Scientist: The target is a HIT domain-containing protein from Cyanobacteriota.

Target sequence: MAFIGGNESVLVSGCLACNVLAGKVKAPGGTIYEDDYWIVEHSLVPVLLSGYLIIKLKRHCENLADLTPQEAIALGPIIRKTCLALSRVMKPAKIHVCSWGEQVQHIHFHVIPRAWDMPVGNLQLLIYLRFKKLANQLSFGKWISAEAAAAVAAKVRHEIEHL

Starting minibinder: SSKRERELFLEALDEALEYFDNEEDDDDDDDDVADLREFIKSLRHIVENGDDDIVDSILKIFNKAFS

Folding the sequences together gives this model.
């Protein structure tokens, strides 16, 4: 008997983050960096923004309050390494690190490089990104190619390796 | 923004909603479509009921993203 719908179905693999960890879904350019608890990858196709990275917990866990002390301790260093490397590659005006998780409940952080020509202001930036997604979905704009995203991922990996 | 710009934008949002209503059911990636549809609905409400300065800010962002 197969369940359809929620995360607790027979299809246990209803978590996109778990599917990427299991290799069922491939991030452009593969793993950028990982430690015992966390992994850094480029956001998935269709790619909205080059250098939009994801820091993801390797264990399926849905609440930051449920992080182990070891996972929590490891988080600061991986955020710092990721932001430093991303800054060198993309030279953004600012990097935003955000934790949401309503659709993909698995703990992850969005690492968003705001370019100099993008809207300043947290709300304005988020609305802009939603409009860009809408424009691309409606074919008024272009998604970033998987190849271009993979090239950025490789550059970030290189920078992290030479810290 | 002018009253005319607000009206044109609301018409564009209505057309986008109609487009997404016609694309339902058989798409494998329904979550992305549903998410964008809810964004447009919320946006339409804000633009219809919002102060001119809020609507002007939204229009500037829209024009930048769609340029």
């Amino acid at each position: 008997m197969a369940f359809i719908g929620g995360n607790e179905s027979v299809l246990v693999s209803g978590c996109l983050a778990c599917n990427v960890l299991a290799g069922k879904v491939k991030a452009p350019g593969g793993t950028i960096y990982e430690d015992d608890y966390w992994i850094v990858e480029h956001s998935l196709v269709p790619v909205l923004l080059s250098g939009y990275l994801i820091i993801k917990l390797k264990r399926h866990c849905e609440n930051l309050a449920d992080l182990t002390p070891q996972e929590a301790i490891a988080l600061g260093p991986i955020i710092r390494k990721t932001c430093l490397a991303l800054s060198r590659v993309m030279k953004p005006a600012k990097i935003h690190v955000c934790s949401w998780g309503e659709q993909v409940q698995h703990i992850h952080f969005h690492v968003i490089p705001r370019a100099w020509d993008m809207p300043v202001g947290n709300l304005q930036l988020l609305i802009y990104l939603r409009f860009k997604k809408l424009a691309n979905q409606l074919s008024f704009g272009k998604w970033i190619s998987a190849e271009a995203a993979a090239a950025v991922a490789a550059k970030v990996r290189h920078e992290i390796e030479h810290l | 923004s002018s009253k005319r710009e607000r009206e044109l934008f609301l018409e564009a949002l209505d057309e986008a909603l109609e487009y997404f209503d016609n694309e339902e059911d058989d798409d494998d990636d329904d979550d992305d479509v549903a998410d964008l549809r809810e964004f447009i609905k919320s946006l339409r409400h804000i633009v219809e009921n919002g102060d001119d300065d809020i609507v002007d800010s939204i229009l500037k962002i829209f024009n930048k993203a769609f340029s």

Colleague: All the structures and binding outcomes here come from computer prediction rather than measurement.

Scientist: Would Y19R, in the binder's first helix, make it better?

Colleague: Probably not; predicted binding is worse. Binder Tyr19 rests against target Leu138, and arginine reaches the same residue. A flexible, charged side chain may cover that leucine less well than an aromatic ring does. The starting sequence remains the working design.

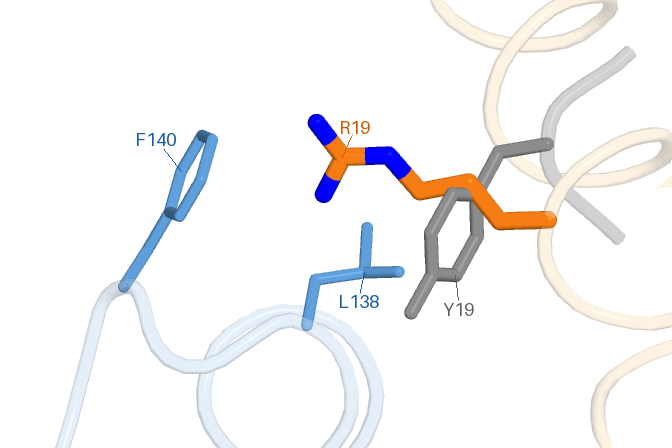
Y19R near target Leu138 and Phe140, with the old side chain gray, the new one orange and target residues blue. Here and below, any dashes link polar atoms that lie close in one sampled model; the description keeps to bonds found in a majority of the models.

Scientist: Should a candidate with K64Y and A65R, in the third helix, bind better or worse?

Colleague: Far worse, by prediction, with no reliable placement on the target. Binder Lys64 hydrogen-bonds to the backbone of target Asp117 and touches Met118, Pro119 and Tyr128. Binder Ala65 nestles against target Tyr128, Phe131 and Lys132. Losing lysine's bond or crowding alanine's site could each be responsible.

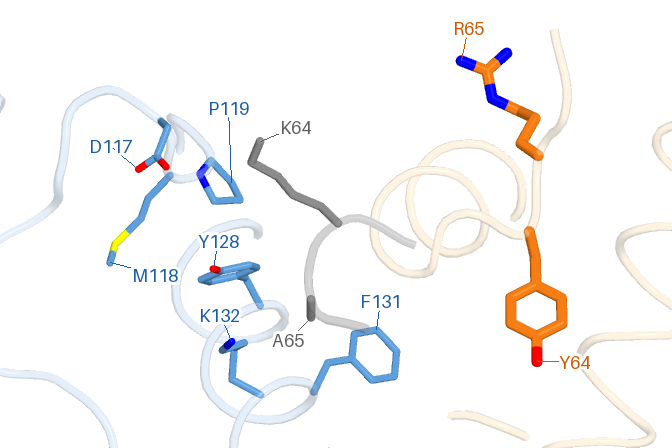
K64Y and A65R laid onto the earlier pose, near target Asp117, Pro119, Tyr128, Phe131 and Lys132.

Scientist: True or false: F20L, in the first helix, weakens binding.

Colleague: False; it is predicted to bind more strongly. Binder Phe20 touches target Leu134, Gln137 and Leu138, whereas leucine keeps only Leu134. Binder Phe9 also leaves target Phe131. But binder Ala16 now meets target Leu134, binder Phe39 reaches target Ile127, and binder Tyr19 hydrogen-bonds to the backbone of target Gln137. The smaller side chain may let its neighbours settle closer. This becomes the working design.

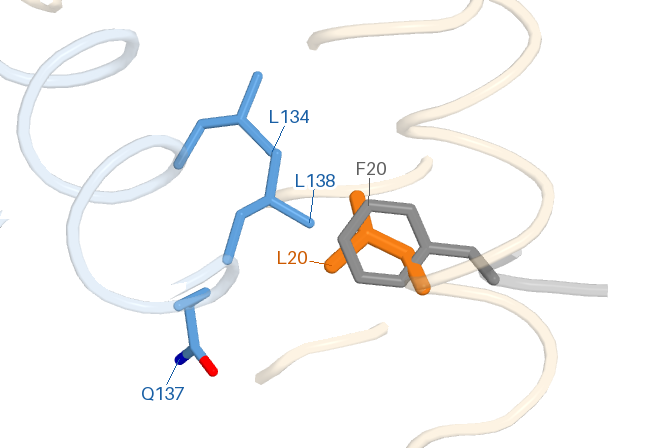
F20L beside target Leu134, Gln137 and Leu138.

Scientist: Is the interaction likely to be reinforced by D29H in the loop and L36D in the second helix?

Colleague: No, it is predicted to be undermined. Binder Asp29 only grazes target Leu16, and histidine finds no lasting partner. Binder Leu36 lies against target Lys133, Leu134 and Gln137; aspartate instead forms salt bridges with target Arg130 and Lys133. Binder Leu20, Phe39 and Ile40 each lose a hydrophobic contact. The charge pairing probably cannot repay the lost packing, though the loop replacement may contribute.

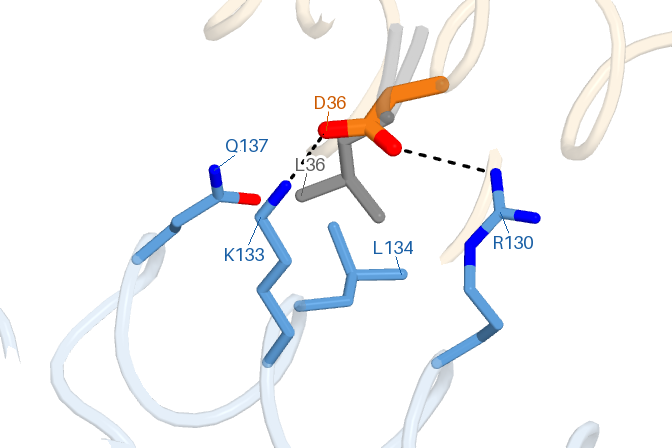
L36D among target Arg130, Lys133, Leu134 and Gln137.

Scientist: Would A65I improve the working design?

Colleague: Probably not; the prediction is far worse. Isoleucine touches the same target residues as alanine: Tyr128, Phe131 and Lys132. Binder Phe9 regains target Phe131, but binder Leu20, Ile40 and Lys64 lose hold of target Leu134, Phe131 and Pro119, respectively. I infer that the extra bulk wedges the surfaces apart.

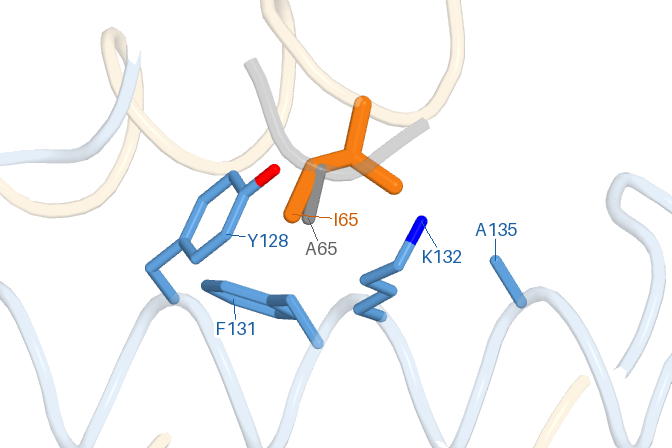
A65I against target Tyr128, Phe131, Lys132 and Ala135.

Scientist: Suppose I order F62M with F66Y, both in the third helix. Better or worse?

Colleague: Predicted binding drops sharply, and the complex has no dependable arrangement. Binder Phe62 contacts target Phe131, while binder Phe66 fits among target Phe131, Leu134, Ala135, Leu138 and Phe140. Methionine gives up a rigid ring, and tyrosine brings a hydroxyl into oily surroundings. Either could be costly.

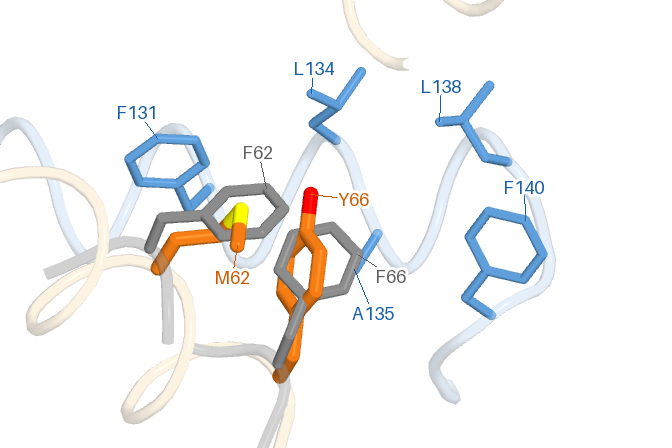
F62M and F66Y with target Phe131, Leu134, Ala135, Leu138 and Phe140.

Scientist: True or false: A65S makes this a weaker binder.

Colleague: True; it is predicted to be much weaker, with no trustworthy bound position. Serine is close to alanine in size, but its hydroxyl may be poorly satisfied beside the rings of target Tyr128 and Phe131. Together with the isoleucine result, that suggests binder position 65 needs to be both small and nonpolar.

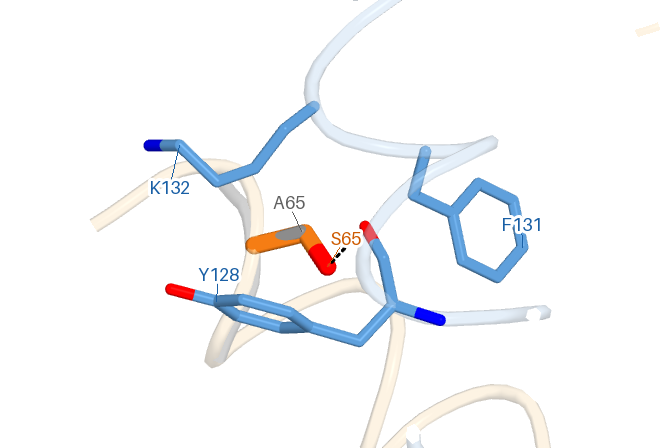
A65S beside target Tyr128, Phe131 and Lys132.

Scientist: Are Y19G and L36I likely to strengthen the interaction?

Colleague: No, they are expected to undermine it severely. Glycine loses binder Tyr19's hydrogen bond and packing with target Gln137, and only brushes Leu138. Binder Ile36 touches target Arg130 in place of Lys133, Leu134 and Gln137. Binder Asp35 also loses a hydrogen bond to target Gln103, and binder Ile40 and Phe66 shed hydrophobic contacts. Both replacements seem to uncover the target's helix, so I cannot divide the blame.

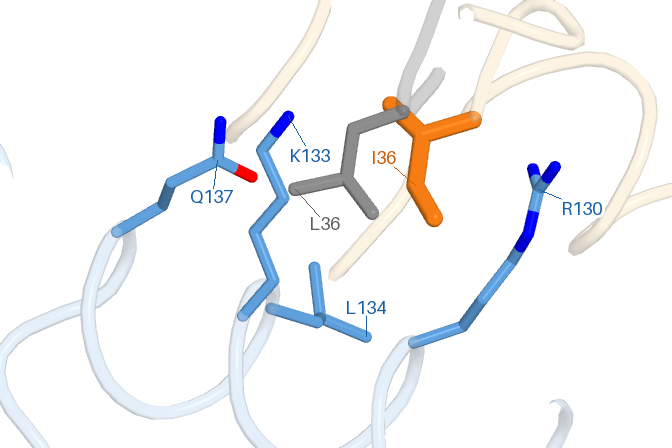
L36I near target Arg130, Lys133, Leu134 and Gln137.

Scientist: Would L20D with F62L make a better binder?

Colleague: Probably not; this candidate looks far worse in the prediction, and its placement is uncertain. Aspartate puts a charge where binder Leu20 meets target Leu134. Leucine removes binder Phe62's ring from beside target Phe131. Both plausibly harm the hydrophobic interface, but neither is tested alone.

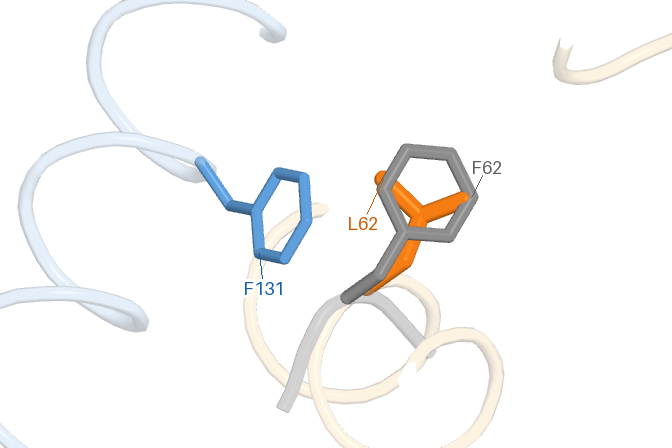
F62L next to target Phe131.

Scientist: How should a candidate carrying D31P in the loop and K64V compare with the working design?

Colleague: It is predicted to bind much worse, without a credible docked structure. Binder Asp31 has no persistent target contact here, though proline could restrict the loop. Valine cannot replace binder Lys64's side-chain bond to the backbone of target Asp117, and has less reach toward Pro119 and Tyr128. Both failed replacements of this lysine have companions, so its importance remains an inference.

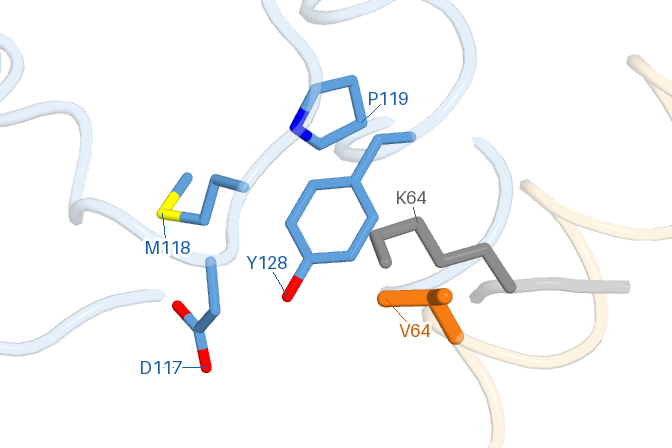
K64V near target Asp117, Met118, Pro119 and Tyr128.

Scientist: True or false: I40Y, in the second helix, weakens binding.

Colleague: True, and the predicted loss is large. Binder Ile40 touches target Phe131 and Leu134; tyrosine retains only Leu134. Binder Leu20 and Leu36 both lose that leucine, and binder Tyr19 loses its hydrogen bond, although binder Phe9 regains target Phe131. The larger ring probably disrupts a closely fitted cluster.

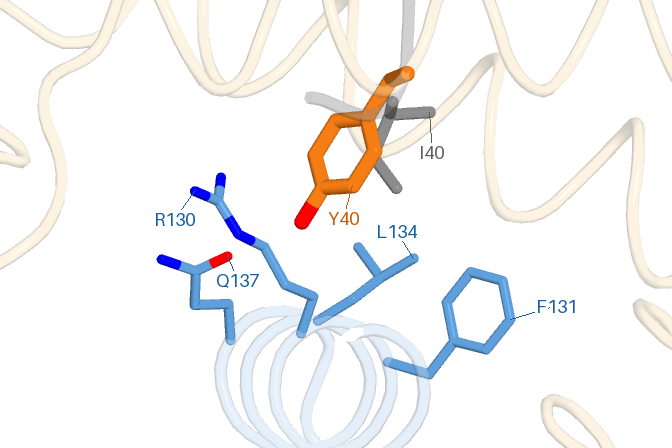
I40Y with target Arg130, Phe131, Leu134 and Gln137.

Scientist: Is the interaction likely to be reinforced by D26E and D28P, in the acidic loop?

Colleague: No, predicted binding stays about the same. Neither binder position holds a consistent contact with the target, before or after, which may explain the tolerance. The working design still carries only F20L.

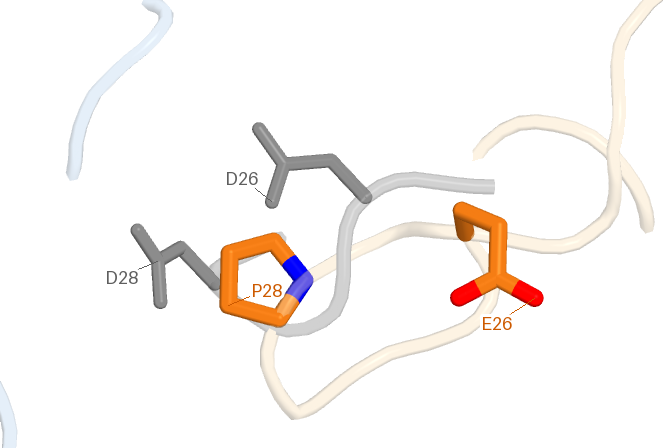
D26E and D28P, with no target residue close enough to be drawn.

Scientist: Would A16E and L20M, in the first helix, improve it?

Colleague: Probably not; modelled binding is far worse, and no convincing complex emerges. Binder Ala16 and Leu20 both lean on target Leu134. Glutamate adds bulk and charge beside it, while methionine stays hydrophobic but is more flexible. I suspect the glutamate more, though this pair cannot establish that.

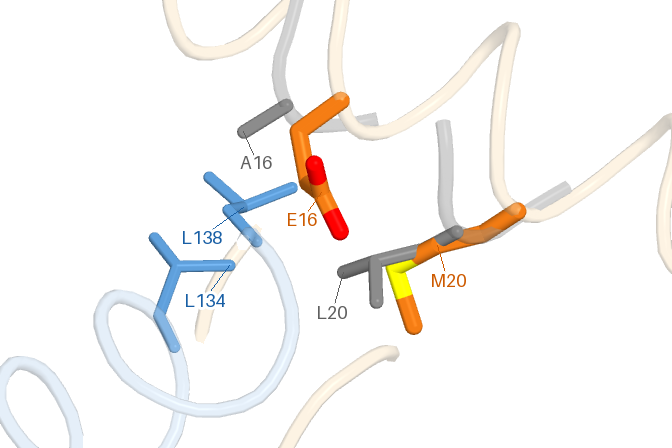
A16E and L20M laid onto the earlier pose, near target Leu134 and Leu138.

Scientist: Suppose I order L43I in the second helix with N63L in the third. Better or worse?

Colleague: Far better, according to the prediction. Binder position 43 touches target Phe131 as either leucine or isoleucine, and position 63 has no stable target contact as either asparagine or leucine. Binder Phe66 even loses target Phe131, so the contacts don't explain the gain. Isoleucine may fit better, or leucine may stabilize the third helix, since it favors helices more than asparagine does. Both replacements join the working design.

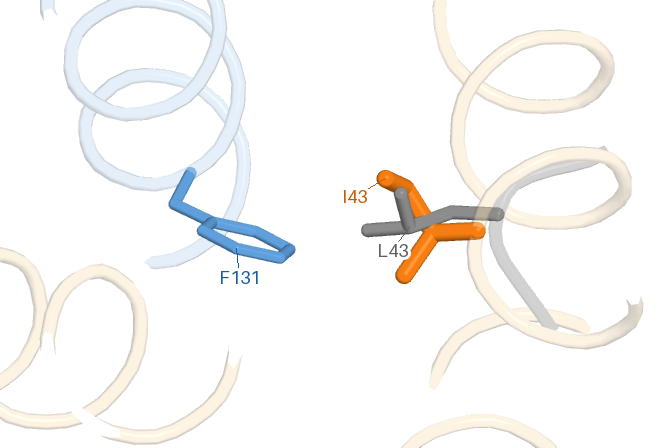
L43I beside target Phe131.

Scientist: True or false: L20V with D29G weakens the binder.

Colleague: True, predicted binding weakens. The shorter valine scarcely reaches target Leu134. Binder Asp29 skims target Leu16 and Lys133, and glycine skims only Leu16. Binder Phe66 recovers target Phe131, but binder Ile40 and Ile61 lose it, and binder Leu36 loses target Lys133. Valine may underfill its site, though a looser loop could also matter.

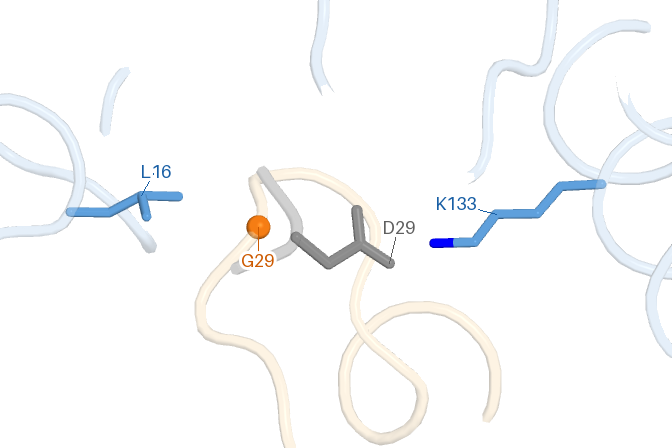
D29G near target Leu16 and Lys133.

Scientist: Is the interaction likely to be reinforced by V33L, in the second helix, with A65D?

Colleague: No, it is predicted to be badly undermined, with no reliable binding geometry. Binder Val33 makes only glancing contact with target Gln137. Aspartate at binder position 65 would press a charge against target Tyr128 and Phe131, despite the nearby Lys132. The earlier replacements of that alanine make A65D the likelier cause.

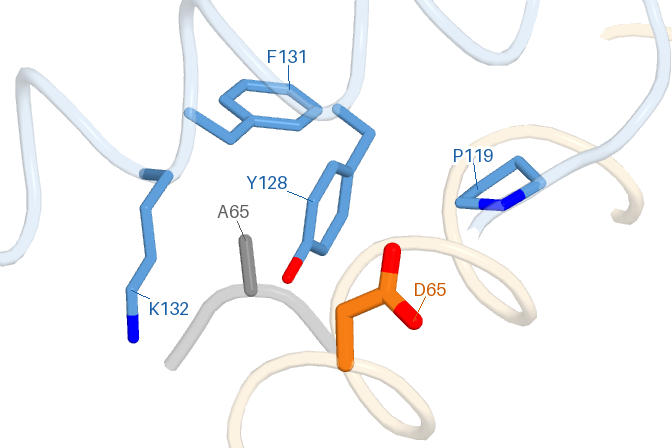
A65D laid onto the earlier pose, near target Pro119, Tyr128, Phe131 and Lys132.

Scientist: Which design comes out best overall?

Colleague: The one carrying F20L, L43I and N63L. It is predicted to bind far better than the start, with a confidently modelled interface.

Final sequence: SSKRERELFLEALDEALEYLDNEEDDDDDDDDVADLREFIKSIRHIVENGDDDIVDSILKIFLKAFS

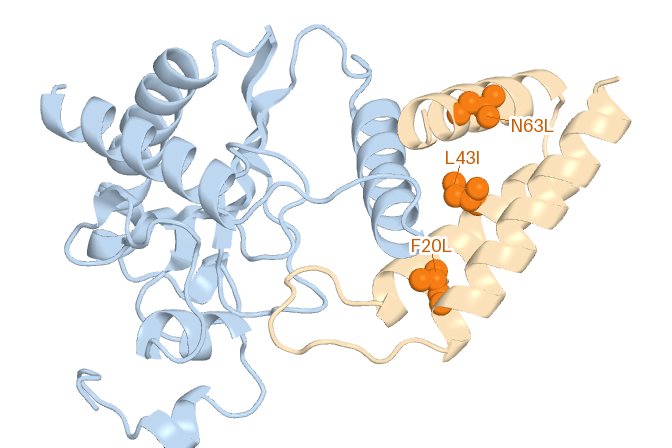
The whole final complex, with the target pale blue, the binder pale orange and side chains that differ from the start as orange spheres.

Scientist: What does this target want from a binder?

Colleague: The predictions favor close hydrophobic packing around the target helix bearing Phe131 and Leu134. Binder Phe39, Ile40, Ile43, Ile58, Ile61, Phe62 and Ala65 surround target Phe131. Binder Ala16, Leu20, Leu36, Ile40 and Phe66 cover target Leu134, with Phe66 extending to target Leu138 and Phe140.

At the edges, they favor keeping binder Tyr19 and Lys64, which hydrogen-bond to the backbones of target Gln137 and Asp117. Binder Asp31 also pairs with target Arg130 in the final model, while binder loop positions 26 and 28 appear tolerant.

Fit seems to matter more than bulk. On the binder, the clearest preferences are alanine at 65, leucine over phenylalanine at 20, isoleucine over tyrosine at 40, and tyrosine over arginine at 19. Ile43 and Leu63 are supported only as a pair. The predictions argue against enlarging position 65 or making it polar and, less directly, against placing charges at 16, 20 or 36 or altering the rings at 62 and 66.